# Mutations in a minibinder designed against DinB

The target is damage-inducible protein DinB from Metabacillus.

Target sequence: MNTKLISHFMSHRAVTLELLSIMRNDDPDFKPSESSMSTAKLAVHMATSMYKFTAVAKAGSPEPLMEKEDVSEPDPLKAVKLYTEKTVQLLESLTDDDLSREIDLTNVFGFKTTGASLVKMGIEHEVNHKGNLFVYARLLGHTELPLYVKKG

Starting binder: HSESERERAEERRRRERRRSFYRVSAKRLREGGPGALAKVIELAGLMLSPDNDPELARIIHLAKTDPAEARRQLRAYLEREAARYQALIEEM

In silico complex, binder last:
Amino acid sequence: MNTKLISHFMSHRAVTLELLSIMRNDDPDFKPSESSMSTAKLAVHMATSMYKFTAVAKAGSPEPLMEKEDVSEPDPLKAVKLYTEKTVQLLESLTDDDLSREIDLTNVFGFKTTGASLVKMGIEHEVNHKGNLFVYARLLGHTELPLYVKKG
Amino acid sequence: HSESERERAEERRRRERRRSFYRVSAKRLREGGPGALAKVIELAGLMLSPDNDPELARIIHLAKTDPAEARRQLRAYLEREAARYQALIEEM
Repeated sequence: MNTKLISHFMSHRAVTLELLSIMRNDDPDFKPSESSMSTAKLAVHMATSMYKFTAVAKAGSPEPLMEKEDVSEPDPLKAVKLYTEKTVQLLESLTDDDLSREIDLTNVFGFKTTGASLVKMGIEHEVNHKGNLFVYARLLGHTELPLYVKKG
Repeated sequence: HSESERERAEERRRRERRRSFYRVSAKRLREGGPGALAKVIELAGLMLSPDNDPELARIIHLAKTDPAEARRQLRAYLEREAARYQALIEEM
């Protein structure tokens, strides 16, 4: 169960990591438009967002969403690698009860959902922003890009 | 239920969750203190696609230089979107 969940997450996160590695010598403050996130901010946003969805599933409460995020690593690729390790450890720790229980997020998101649903939302969020990162890489001049998913 | 009915039920649930998020976030801006703006922006980054919504992205960007105006515009945006999703639900 968790092996398949981790494999699904990593099938996308591995592509995210490769895209960031490809762009590692580009300007981390690059933005497609003035109102866009920079490459660095998007990378950290992806990593911390997936971690937060998983942390809520593990905690069974909205508390991880209310905590201040402390991202001390200044290099975006290293920050994403760190958060990938942390997120995988959380995913490994999820029990069947963690995944099946309902969590009351009414005062934060306006609804209730299960731990499994939150992890799925986190992966969907990753997939959405991974698509954005492909565009960032193309705008920065990279033409040799990975396939959109890594199954192996 | 049939596959078609299951798809409609899923769509209704997605619309209801979007409306509910817009409503609770607008309420947080109406009733909350100075930190409410930053919290709503953070939660929008988890639940919405600000980078794919030019109006929302502009409002979030505005918060960097004019937080009072960004708060007014974000509240208006959230209330309008809540109403729009309510109407979409009622069409089902």

Every structure and binding effect described here is predicted by computation, not measured.

Step 1. Leu46Gln/Met47Val is computed to be strongly unfavorable, and the starting design remains the current lead. In binder helix 2, Leu46 rests against target Ser49, Phe53 and Phe109, and Met47 against target Phe109, Phe111 and Met121. The variant has no reliable bound position, plausibly because polar glutamine and short valine fit this hydrophobic surface poorly.

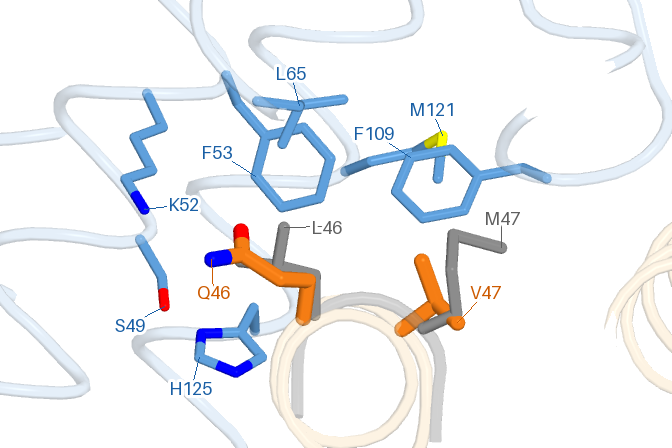
Leu46Gln/Met47Val near target Phe53, Phe109 and Met121, with old side chains gray, new ones orange and target residues blue. The close-ups each come from a single predicted structure, whose polar contacts are dashed; a bond that most other predictions lack is treated as absent in the text.

Step 2. Ser20Ala/Asp51Leu has a positive predicted effect and becomes the current lead. Ala20, in helix 1, keeps serine's contact with target Gly110. In the binder loop, Asp51 only grazed the target, whereas Leu51 packs against target Ser36, Met37, Leu42, His129 and Asn132. Binder Asn52 gains a hydrogen bond to target Asn132, while Leu46 loses target Phe109. Filling a partly hydrophobic site is a likely benefit, but neither mutation is tested alone.

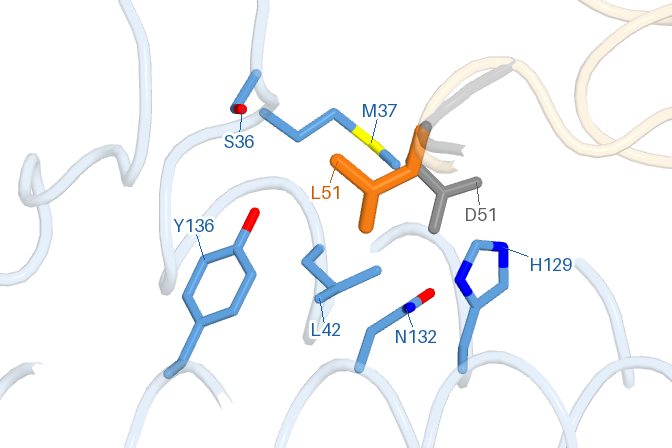
Asp51Leu among target Met37, Leu42, His129 and Asn132.

Step 3. For Val24Met/Met47Asn, the predicted effect is strongly negative. Val24, in helix 1, had covered target Asn107, Phe109 and Gly110, and the variant cannot be placed with confidence. A small polar residue at binder position 47 probably suits the target's phenylalanines poorly, though the longer Met24 may also interfere.

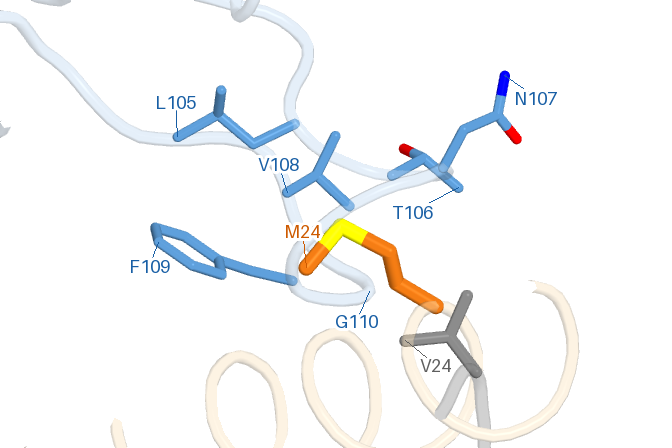
Val24Met overlaid on the earlier pose, beside target Asn107, Phe109 and Gly110.

Step 4. Ala20His is computed to be highly unfavorable. Histidine still touches target Gly110 and adds a hydrogen bond to the backbone of target Thr106. Binder Leu43 and Leu46 gain contact with target Phe109, but binder Asn52 loses its bond to target Asn132. The contacts do not readily explain so large a penalty; the ring may be too bulky here.

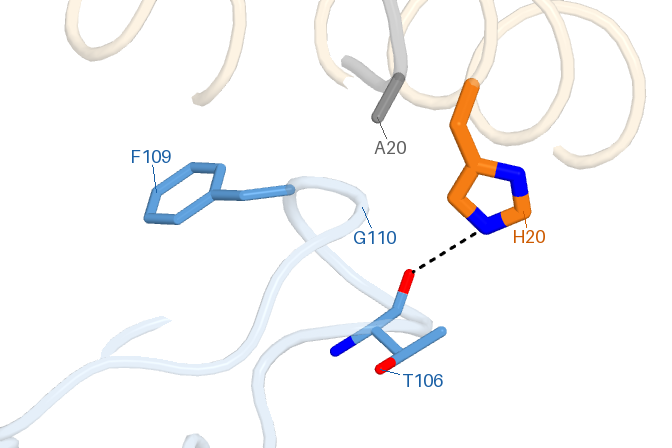
Ala20His beside target Thr106, Phe109 and Gly110.

Step 5. Leu51Ile is computed to be about neutral, so leucine stays. Isoleucine retains target Leu42, His129 and Asn132 and trades Ser36 and Met37 for Tyr136, while binder Ser49 gains a hydrogen bond to target Asn128. The site appears to accept either branched hydrophobic residue.

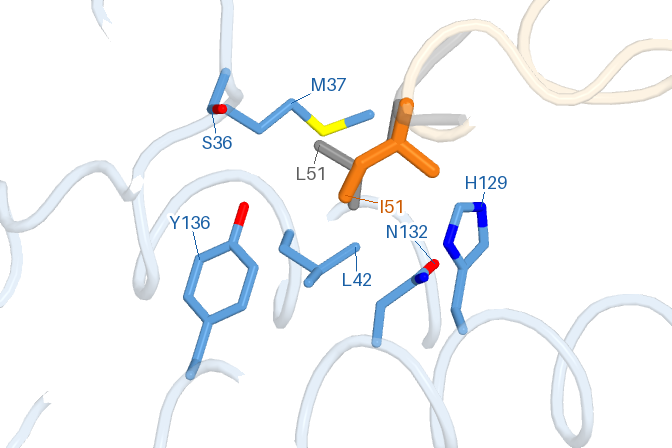
Leu51Ile among target Met37, Leu42, His129 and Tyr136.

Step 6. The predicted effect of Ala57Glu is negligible, and it is not retained. In helix 3, alanine hardly reached target Ser35, whereas glutamate hydrogen-bonds to both Ser35 and Ser36. Binder Ser49 again bonds to target Asn128. The new bonds may merely replace bonds to water.

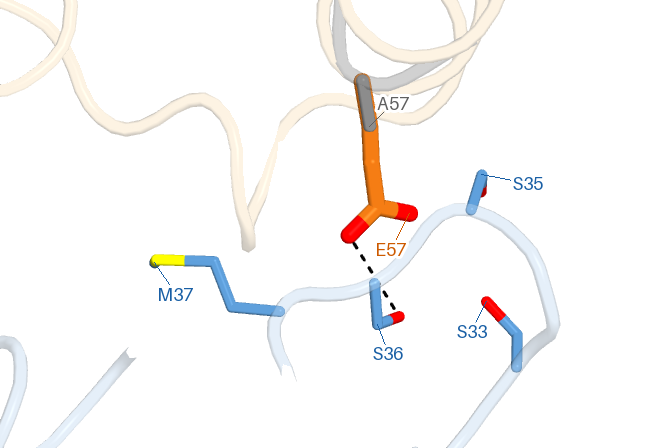
Ala57Glu beside target Ser35 and Ser36.

Step 7. Ala57Leu/Arg58Ile is computed to be unfavorable. Leu57 lies against target Ser35 and Ser36, while Ile58 loses arginine's marginal contact with Ser35. The bond from binder Ser49 to target Asn128 reappears. Two hydrophobic side chains may be a poor match for this polar target loop.

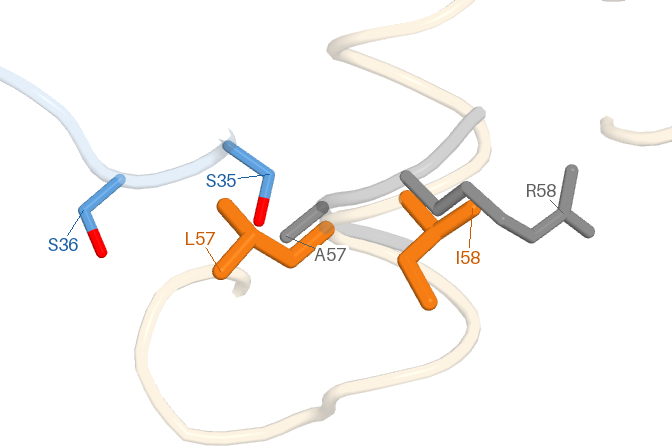
Ala57Leu/Arg58Ile near target Ser35 and Ser36.

Step 8. Val24Leu/Glu42Ile has a large negative predicted effect. Leu24 keeps target Phe109 but exchanges Asn107 and Gly110 for Val108. In helix 2, Ile42 meets target Met66 and escapes the like charge of target Glu69, but forfeits the salt bridge to target Lys52. Binder Arg28 and Leu43 gain contacts, yet Phe21 and Lys39 lose hydrogen bonds to the backbones of target Phe109 and Leu65, respectively. The polar losses probably outweigh the new packing.

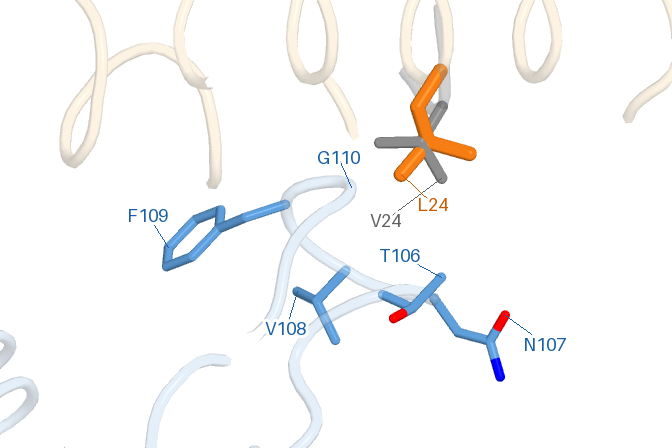
Val24Leu beside target Asn107, Val108, Phe109 and Gly110.

Step 9. With Leu43Phe/Asn52Leu, the predicted effect is sharply negative. Phe43 extends this helix 2 contact from target Val108 to Leu65 and Phe109. Leu52, however, cannot make asparagine's hydrogen bonds to target Asn128 and Asn132, and binder Leu51 leaves target His129. A loosened binder loop is one possible cause, and crowding by Phe43 is another.

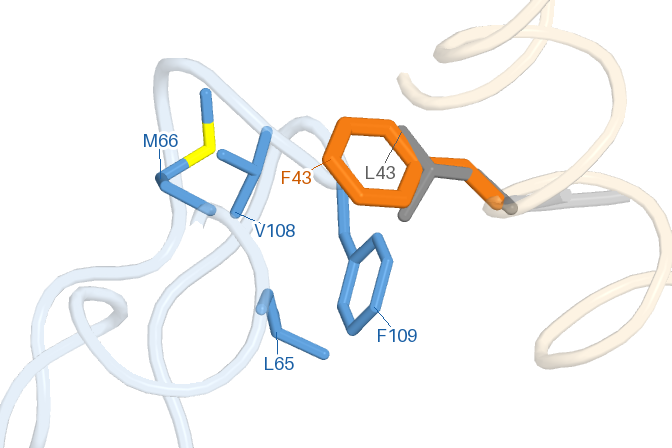
Leu43Phe among target Leu65, Val108 and Phe109.

Step 10. Glu42Met/Met47Trp is computed to be strongly unfavorable. Met42 gives up the salt bridge to target Lys52 and only brushes target Leu65. Trp47 keeps methionine's partners, but its bulk may displace the binder: despite gains at binder Leu43 and Ser49, Lys39 loses its bond to target Leu65, and Leu51 loses target Met37 and Leu42.

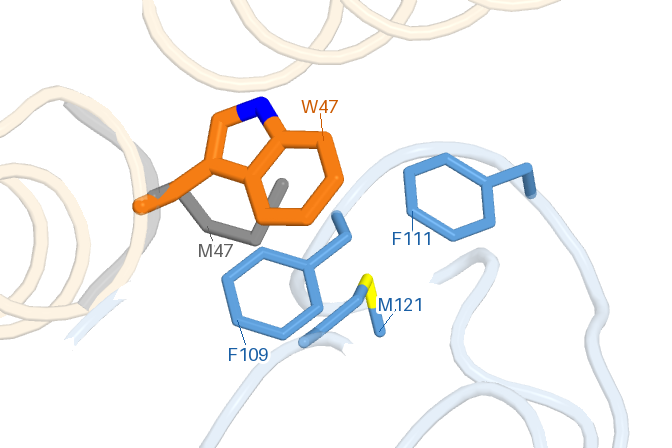
Met47Trp against target Phe109, Phe111 and Met121.

Step 11. The predicted effect of Gly45Lys/Met47Arg is strongly negative, and no dependable complex emerges. The backbone of Gly45, in helix 2, had hydrogen-bonded to target His45 and His125, a close approach that probably leaves little room for lysine. Arg47 would also bring a charge onto the hydrophobic surface that methionine covered.

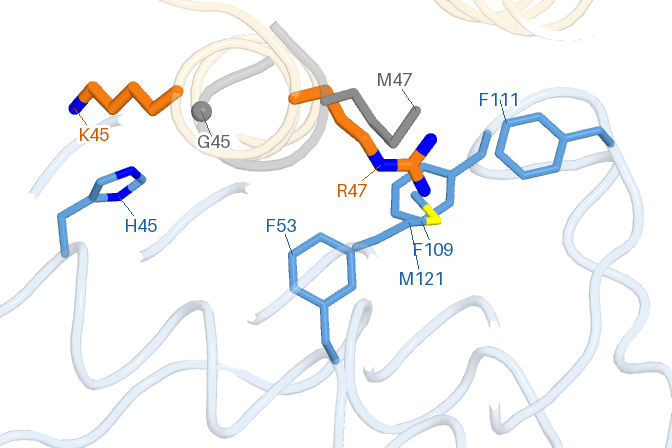
Gly45Lys/Met47Arg overlaid on the earlier pose, near target His45, Phe109, Phe111 and Met121.

Step 12. Arg17Met/Lys64Arg is computed to be unfavorable. In helix 1, Met17 preserves the packing against target Phe111 but loses arginine's hydrogen bond to target Thr113, which may account for the cost. In helix 3, Arg64 avoids target Lys41 yet remains near the like charge of target Lys31. Binder Leu46 regains target Phe109, while Leu51 loses target Met37.

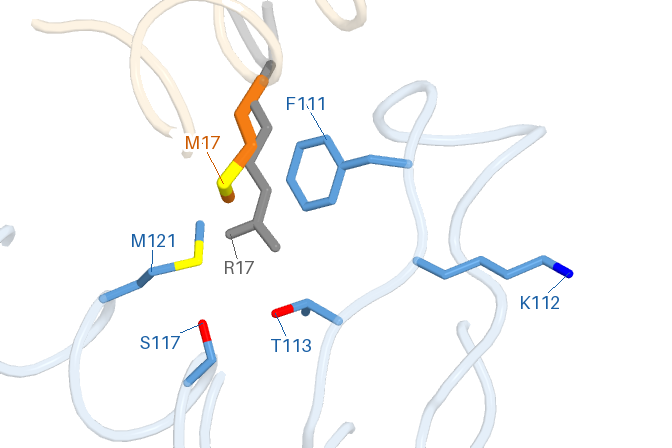
Arg17Met beside target Phe111, Thr113 and Ser117.

Step 13. Leu43Arg/Ala57Glu gives a large negative predicted effect. Arg43 leaves target Val108 and scarcely reaches target Met66, and Glu57 makes no stable contact. The binder shifts, separating its Val24 from target Asn107 and its Lys39 from target Leu65 and Met66. Since Ala57Glu alone is about neutral, the charge introduced at a hydrophobic contact by Arg43 is the likelier cause.

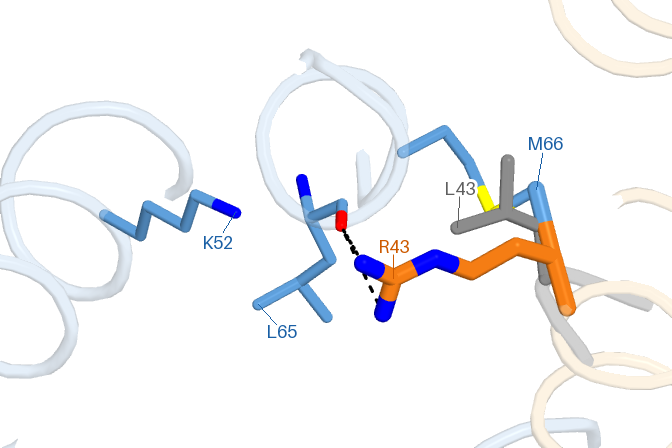
Leu43Arg near target Lys52, Leu65 and Met66, with the old binder overlaid on the new pose.

Step 14. Ser49Met/Leu51Ile is computed to be highly unfavorable. In the binder loop, Met49 loses serine's slight contact with target Asn128, and Ile51 retains only target His129. Helix 2 gains packing on target Phe109 and His125, but binder Met47 loses target Met121 and Asn52 loses its bond to target Asn132. Leu51Ile alone is tolerated, which suggests that methionine disturbs the loop.

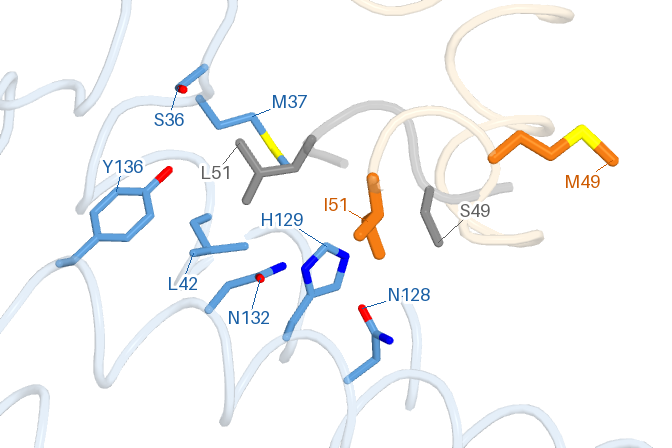
Ser49Met/Leu51Ile near target Asn128, His129 and Asn132.

Step 15. The predicted effect of Ser49Asn is positive, and the variant becomes the current lead. Asn49 hydrogen-bonds to target Asn128 and Asn132 and lies against His129. Binder Leu46 recovers target Phe109, although Lys39 loses target Met66 and Leu51 loses target His129. A compact amide that both donates and accepts hydrogen bonds seems well matched to the target's asparagines.

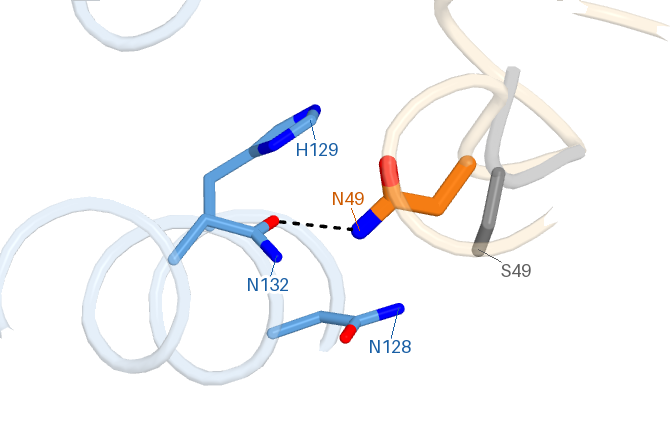
Ser49Asn beside target Asn128, His129 and Asn132.

Step 16. Ala57Leu/His61Phe is computed to be strongly unfavorable and is discarded. In helix 3, Leu57 meets target Ser35, and Phe61 keeps histidine's contacts with target Glu34 and Ser35. Binder Lys39 regains target Met66. These contacts leave the penalty unexplained, though both mutations put hydrophobic groups against a polar loop.

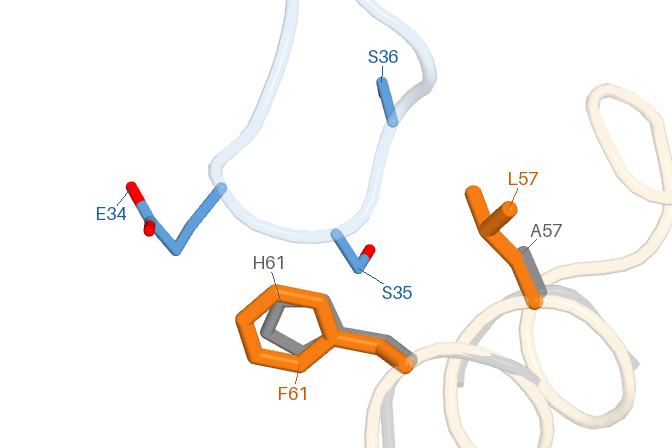
Ala57Leu/His61Phe near target Glu34, Ser35 and Ser36.

The best design overall comes from step 15. It carries Ser20Ala/Ser49Asn/Asp51Leu and is predicted to bind better than the starting design, through a confidently modelled interface.

Final binder: HSESERERAEERRRRERRRAFYRVSAKRLREGGPGALAKVIELAGLMLNPLNDPELARIIHLAKTDPAEARRQLRAYLEREAARYQALIEEM

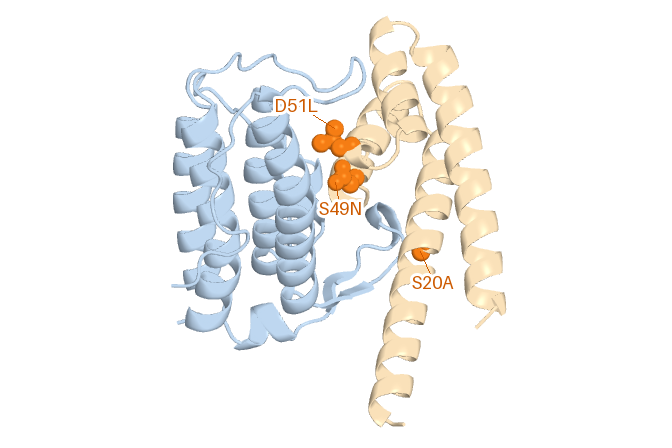
The final complex, with the target pale blue, the binder pale orange and side chains that differ from the start as orange spheres.

The predictions favor a hydrophobic center, with binder Phe21, Val24, Leu43, Leu46 and Met47 covering the surface around target Phe53, Val108, Phe109, Phe111 and Met121. Every variant that replaces Met47 fares much worse, although each carries a second mutation. Small residues appear to suit binder position 20, against target Gly110, and position 45, beside target His45 and His125. In the binder loop, the predictions favor asparagines at 49 and 52, facing target Asn128 and Asn132, and leucine or isoleucine at 51, against target Leu42.

Around this center, the favored design keeps polar links: binder Glu42 to target Lys52, Glu10 to target Lys120, Arg17 to target Thr113 and Ser117, and Phe21, Arg28 and Lys39 to the target backbone. The predictions argue against polar or charged groups in the hydrophobic center, bulk at the close approaches, and hydrophobic replacements for the polar links or opposite target Glu34 to Ser36. Much of this rests on paired mutations, so it applies more firmly to regions than to single residues.